# A minibinder for archaeal elongation factor 1-beta

The target was elongation factor 1-beta from Archaea.

Target sequence: MMKMARVKIVYKILPRDIEVDLNDIITKIKRNLGGEIEVGRFKFEPIAFGLQAILIELTAPEKDGITDEIENNIKRIESIGEVEMMYQSRM

Starting binder: DSSDIDLAELLEAFIEFLSAAADKSSNVRGVVNILEIVLKHYKKKASSKEKKIADELLEFLEEQKDSDDPKEAIKKIKKKLKKAKKEAKKQ

All structures and outcomes here were computed, and none was confirmed by experiment.

## Helix 1 and the target's F49

Trial 1 combined F17->M, in the binder's first helix, with K65->R in its third. F17 lay against the target's A48 and F49, while K65 had no lasting contact. In silico, the pair looked like a wash. M17 kept F49 but gave up A48, R65 only grazed the target's E82, and the binder's I34 lost touch with F49. A flexible hydrophobic chain apparently could stand in for the ring, but the starting design remained the incumbent.

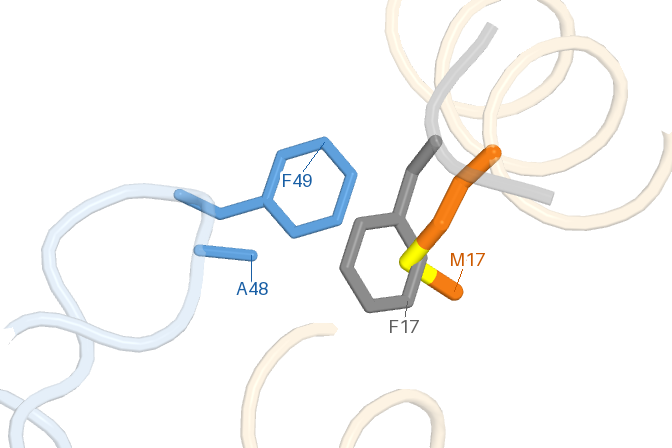
F17->M beside the target's A48 and F49, with the old side chain gray, the new one orange and target residues blue. The close-ups each come from a single predicted structure, whose polar contacts are dashed; a bond that most other predictions lack is treated as absent in the text.

Trial 2 changed the same residue with F17->W and added E63->K, at a helix 3 position that did not engage the target. With these installed, the design was predicted to be a superior binder, and it became the incumbent. W17 held both A48 and F49, and K63 made no contact. The broader indole plausibly covered this greasy patch more fully, although the charge reversal could also have contributed.

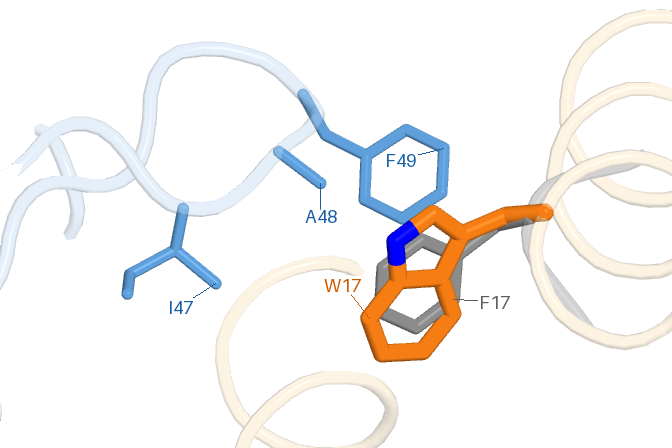
F17->W with the target's I47, A48 and F49.

Trial 3 paired A13->F with H41->M. The binder's A13 touched the target's F49, and H41, on helix 2, hydrogen-bonded to the target's D17 while resting against I18 and E19. The mutations seemed to diminish predicted affinity sharply. The binder could no longer be placed reliably. Methionine cannot reproduce histidine's hydrogen bond, a likely cost, but the bulky ring at 13 was also suspect.

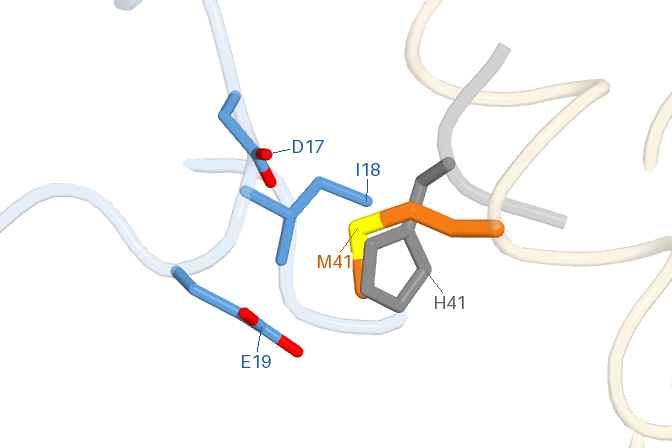
H41->M with the target's D17, I18 and E19.

Trial 4 made F14->W and N27->Q. The binder's F14 sat against the target's F49, and N27, in a loop, brushed the target's E84. The variant was predicted to be strongly affinity-lowering. W14 still met F49, while Q27 lost its faint contact. Such small differences did not explain the drop, though tryptophan may have been too large for this spot.

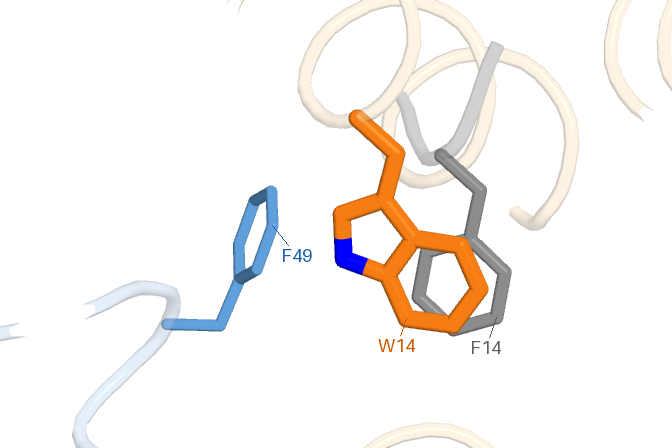
F14->W beside the target's F49.

Trial 5 revisited that F49 contact with F14->M, together with S2->V near the binder's N-terminus, where serine had stayed clear of the target. Computationally this looked like an upgrade, and both mutations joined the incumbent. M14 preserved the contact, and V2 now reached F49 as well. A pliable methionine may have fitted around the target's ring more comfortably, or the valine may have helped bury it.

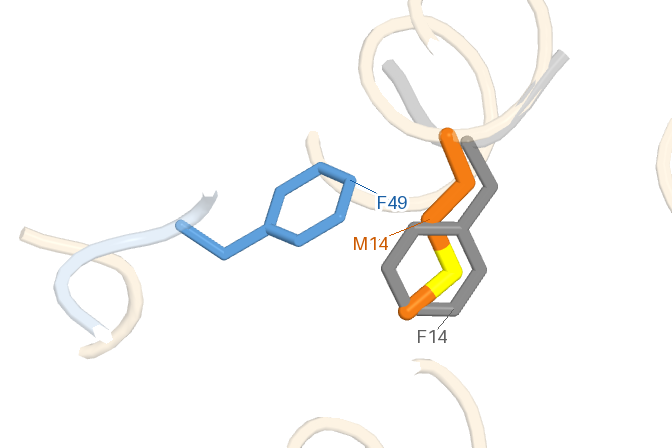
F14->M beside the target's F49.

## The middle of helix 2

Trial 6 introduced I37->Y and H41->T. The binder's I37 nestled among the target's L14, D17 and L51, one turn from H41 and its hydrogen bond to D17. The resulting binder was expected to be far inferior. No dependable arrangement of the complex emerged. Tyrosine could have overfilled the space at 37, and threonine was probably too short to replace histidine.

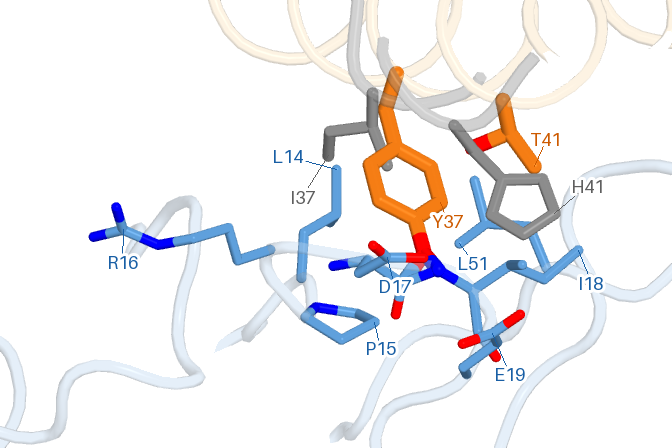
I37->Y and H41->T with the target's L14 through E19 and L51.

Trial 7 put leucine at two binder positions, W17->L and I37->L. The tryptophan had covered the target's A48 and F49, and the isoleucine had met L14, D17 and L51. Modelled affinity fell steeply. L17 scarcely reached its two partners, while L37 kept L51 but exchanged L14 and D17 for I18. The binder's L10 also picked up F49 as I34 released it. Thinner coverage by either leucine could have been responsible.

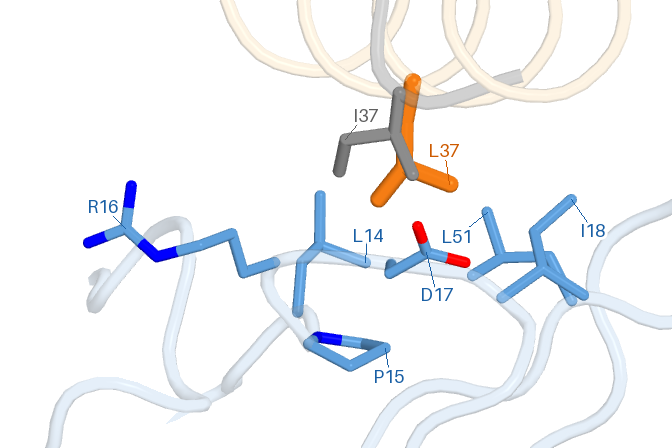
I37->L with the target's L14 through I18 and L51.

Trial 8 repeated I37->L, this time with V38->I; the binder's V38 had touched the target's I18 and F49. This variant was classed as strongly affinity-lowering in the predictions. L37 retained the target's D17 and L51 but again missed L14, I38 lost I18, and F49 again passed from the binder's I34 to L10. Leucine branches one carbon farther out than isoleucine, so the two trials suggested that shape mattered at 37, though neither tested it alone.

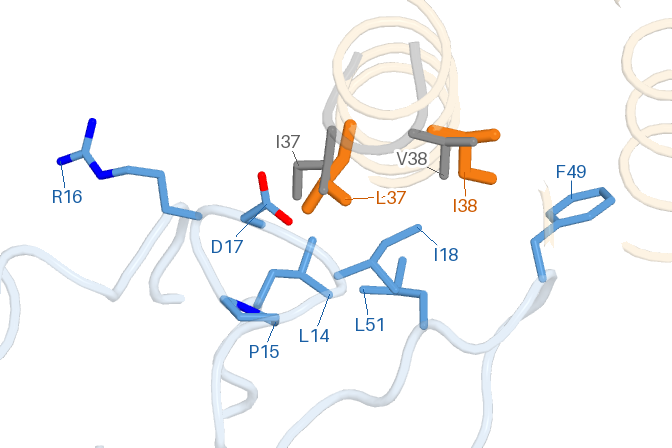
I37->L and V38->I with the target's L14 through I18, F49 and L51.

Trial 9 combined A13->V, at the binder's small contact with F49, and I37->S, at its contact with the target's L14, D17 and L51. In silico this was a major downgrade. The binding position became uncertain. A short, polar serine would be expected to leave the two target leucines poorly covered, and valine is also less comfortable in a helix than alanine.

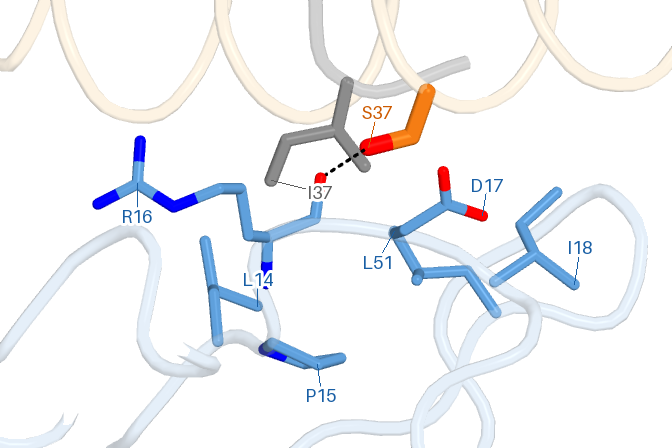
I37->S with the target's L14 through I18 and L51.

Trial 10 brought back A13->F alongside I34->L. The binder's A13 touched F49, and I34 spanned the target's I47, F49 and L51. The design was predicted to bind far less well than the incumbent. L34 kept all three partners, whereas F13, despite its size, only skimmed F49. The rigid ring may have found no good orientation, or leucine may have fitted less snugly against the same neighbours.

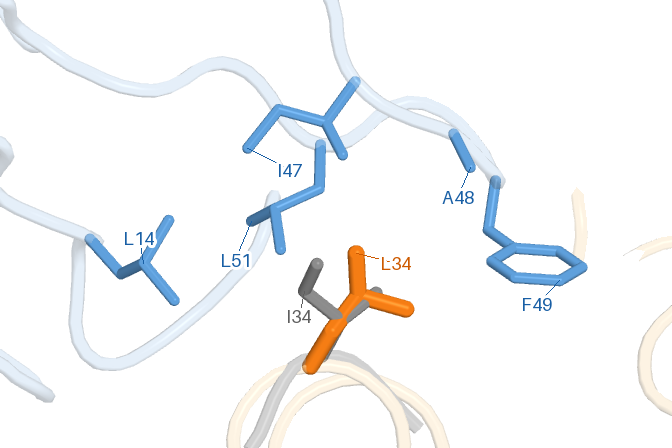
I34->L with the target's L14, I47, A48, F49 and L51.

## The acidic loop and the rim of the F49 patch

Trial 11 made M14->R and K44->F. The binder's M14 leaned on the target's F49, and K44 formed salt bridges with the target's D17 and E19. The pair seemed to cut predicted affinity drastically. The complex could not be modelled with confidence. Both mutations ran against the local chemistry, putting a charge into a hydrophobic contact and removing one from beside two carboxylates, so either could have done the damage.

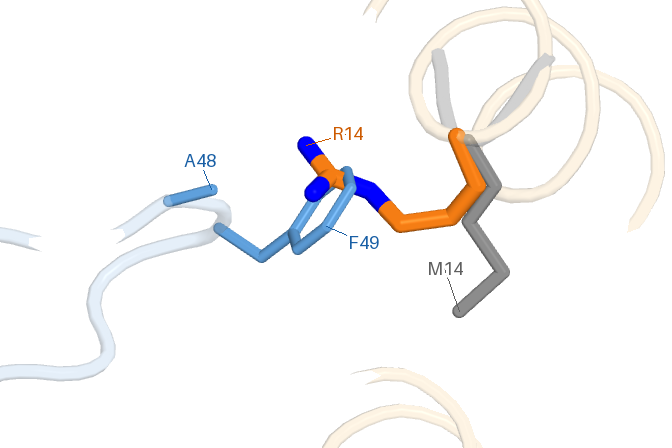
M14->R, laid onto the earlier design's pose, with the target's A48 and F49.

Trial 12 paired L35->F with K44->L. The binder's L35 had only a glancing contact with F49, while K44 held the target's D17 and E19. The variant was computed to be severely affinity-lowering. Again there was no trustworthy binding geometry. Loss of the lysine's charge was the thread shared with trial 11, although a ring at 35 might have disturbed the binder's own packing.

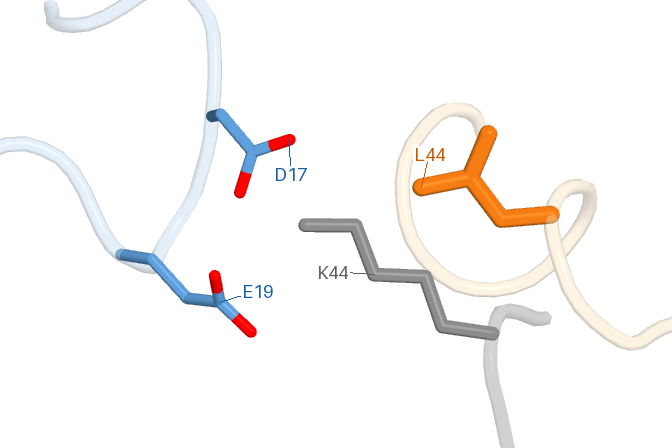
K44->L with the target's D17 and E19.

Trial 13 tried A13->L and K65->F. The binder's A13 contacted F49, and K65 by now grazed the target's E82. The calculation made this look like an even trade, so the incumbent stayed. L13 maintained the F49 contact, and F65 made none. Position 13 evidently had room for more than a methyl group, so size alone was an unlikely explanation for the earlier results with valine and phenylalanine.

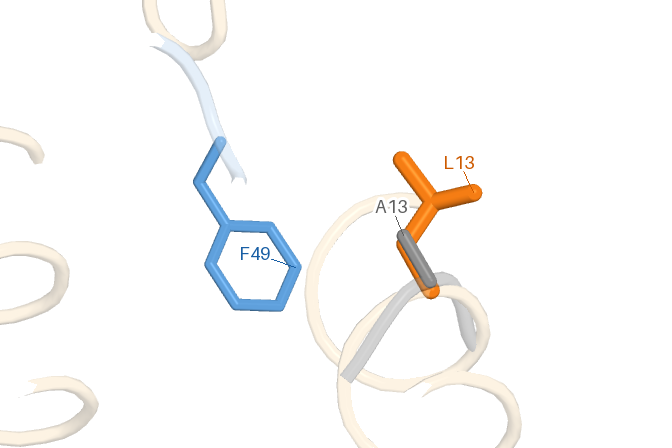
A13->L beside the target's F49.

## The start of helix 2

Trial 14 combined N33->Y with I34->L. The binder's N33 rested against the target's E82, and I34 against I47, F49 and L51. With both installed, the binder was expected to be much weaker. Y33 spread across the target's L14, G81 and E82, and L34 kept its partners, but the binder's I37 lost L14. The tyrosine may have displaced a better contact. However, I34->L had also been present in trial 10, leaving it a suspect too.

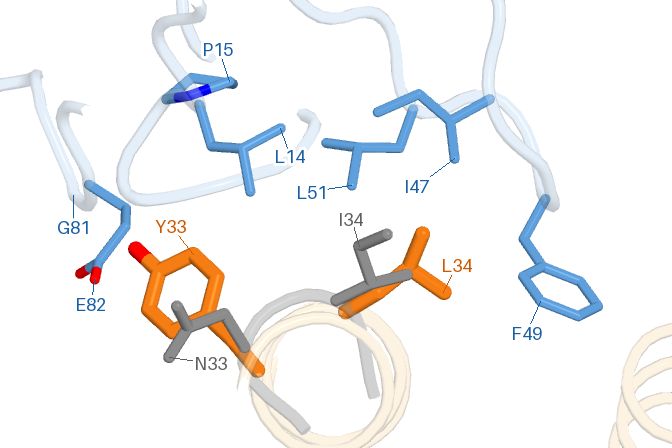
N33->Y and I34->L with the target's L14, P15, I47, F49, L51, G81 and E82.

Trial 15 made I15->P and N33->D. The binder's I15, in helix 1, had no regular target partner, and N33 touched the target's E82. The mutations seemed to enhance predicted affinity, and both were carried forward. P15 made no contact, and D33 stayed against E82 despite their shared negative charge. Elsewhere, the binder's L10 gained the target's F49, V38 gained L51 and Y42 gained I18, while I34 released F49. Proline tends to disrupt helices and like charges repel, so neither mutation offered an obvious benefit. A small resettling of the helices may have improved the fit.

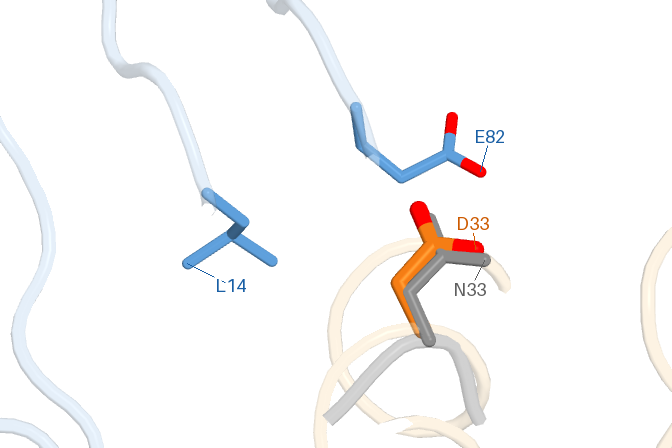
N33->D with the target's L14 and E82.

Trial 16 introduced I34->Y and I37->V. In the incumbent, I34 touched the target's I47 and L51, and I37 touched L14 and L51. The variant was predicted to be affinity-lowering and was not kept. Y34 added the target's L14 and a hydrogen bond to K12, but V37 exchanged L14 for D17, and the binder's Y42 lost I18. The new hydrogen bond apparently did not make up for altered hydrophobic packing.

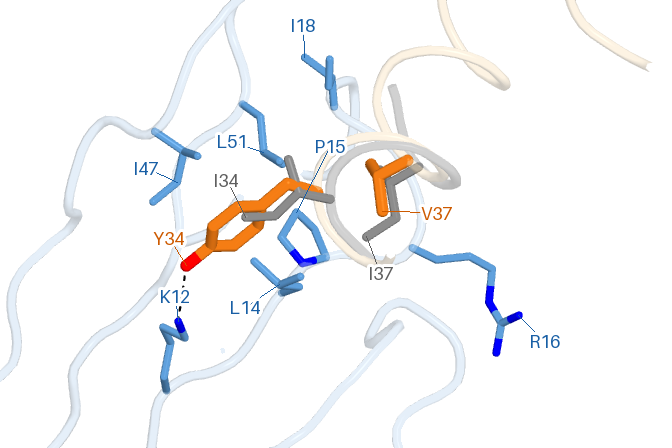
I34->Y and I37->V with the target's K12, L14, P15, R16, I18, I47 and L51.

## The whole interface

The best design came from trial 15 and carried S2->V, F14->M, I15->P, F17->W, N33->D and E63->K. It was predicted to bind far better than the starting design, with a confidently modelled interface.

Final binder: DVSDIDLAELLEAMPEWLSAAADKSSNVRGVVDILEIVLKHYKKKASSKEKKIADELLEFLEKQKDSDDPKEAIKKIKKKLKKAKKEAKKQ

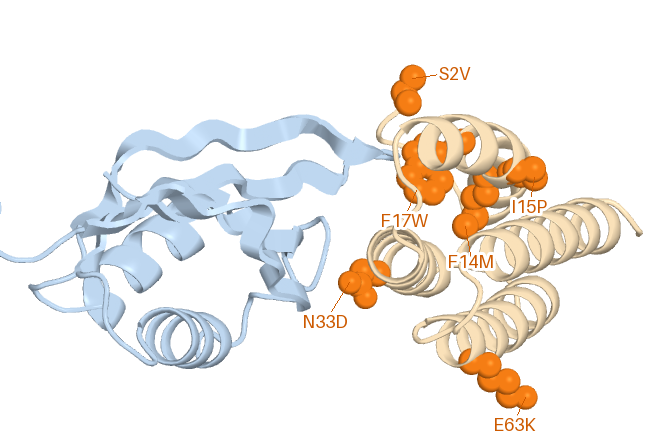
The final complex, with the target pale blue, the binder pale orange and side chains that differ from the start as orange spheres.

The predictions favored a hydrophobic cradle for the target's F49, built from the binder's L10, A13, M14, W17 and V38, with W17 also covering A48. Methionine suited position 14, whereas designs with tryptophan or arginine there fared badly. Position 13 tolerated alanine or leucine. The earlier V2 contact did not persist in the final model.

Against the target's L14, I47 and L51, the predictions favored isoleucine at binder positions 34 and 37, supported by valine at 38. Every variant replacing one of these lost ground, even with a close chemical relative. Nearby, position 33 accepted a compact asparagine or aspartate.

At the target's D17, I18 and E19, they favored a hydrogen-bonding histidine at binder position 41 and a positive lysine at 44. The binder's Y42 covered I18 and hydrogen-bonded to the backbone of F49.

Because mutations always came in pairs, these preferences remained inferences. The predictions argued against reshaping the branched side chains of helix 2, shrinking W17 to leucine, or giving up the polar partners of the target's D17.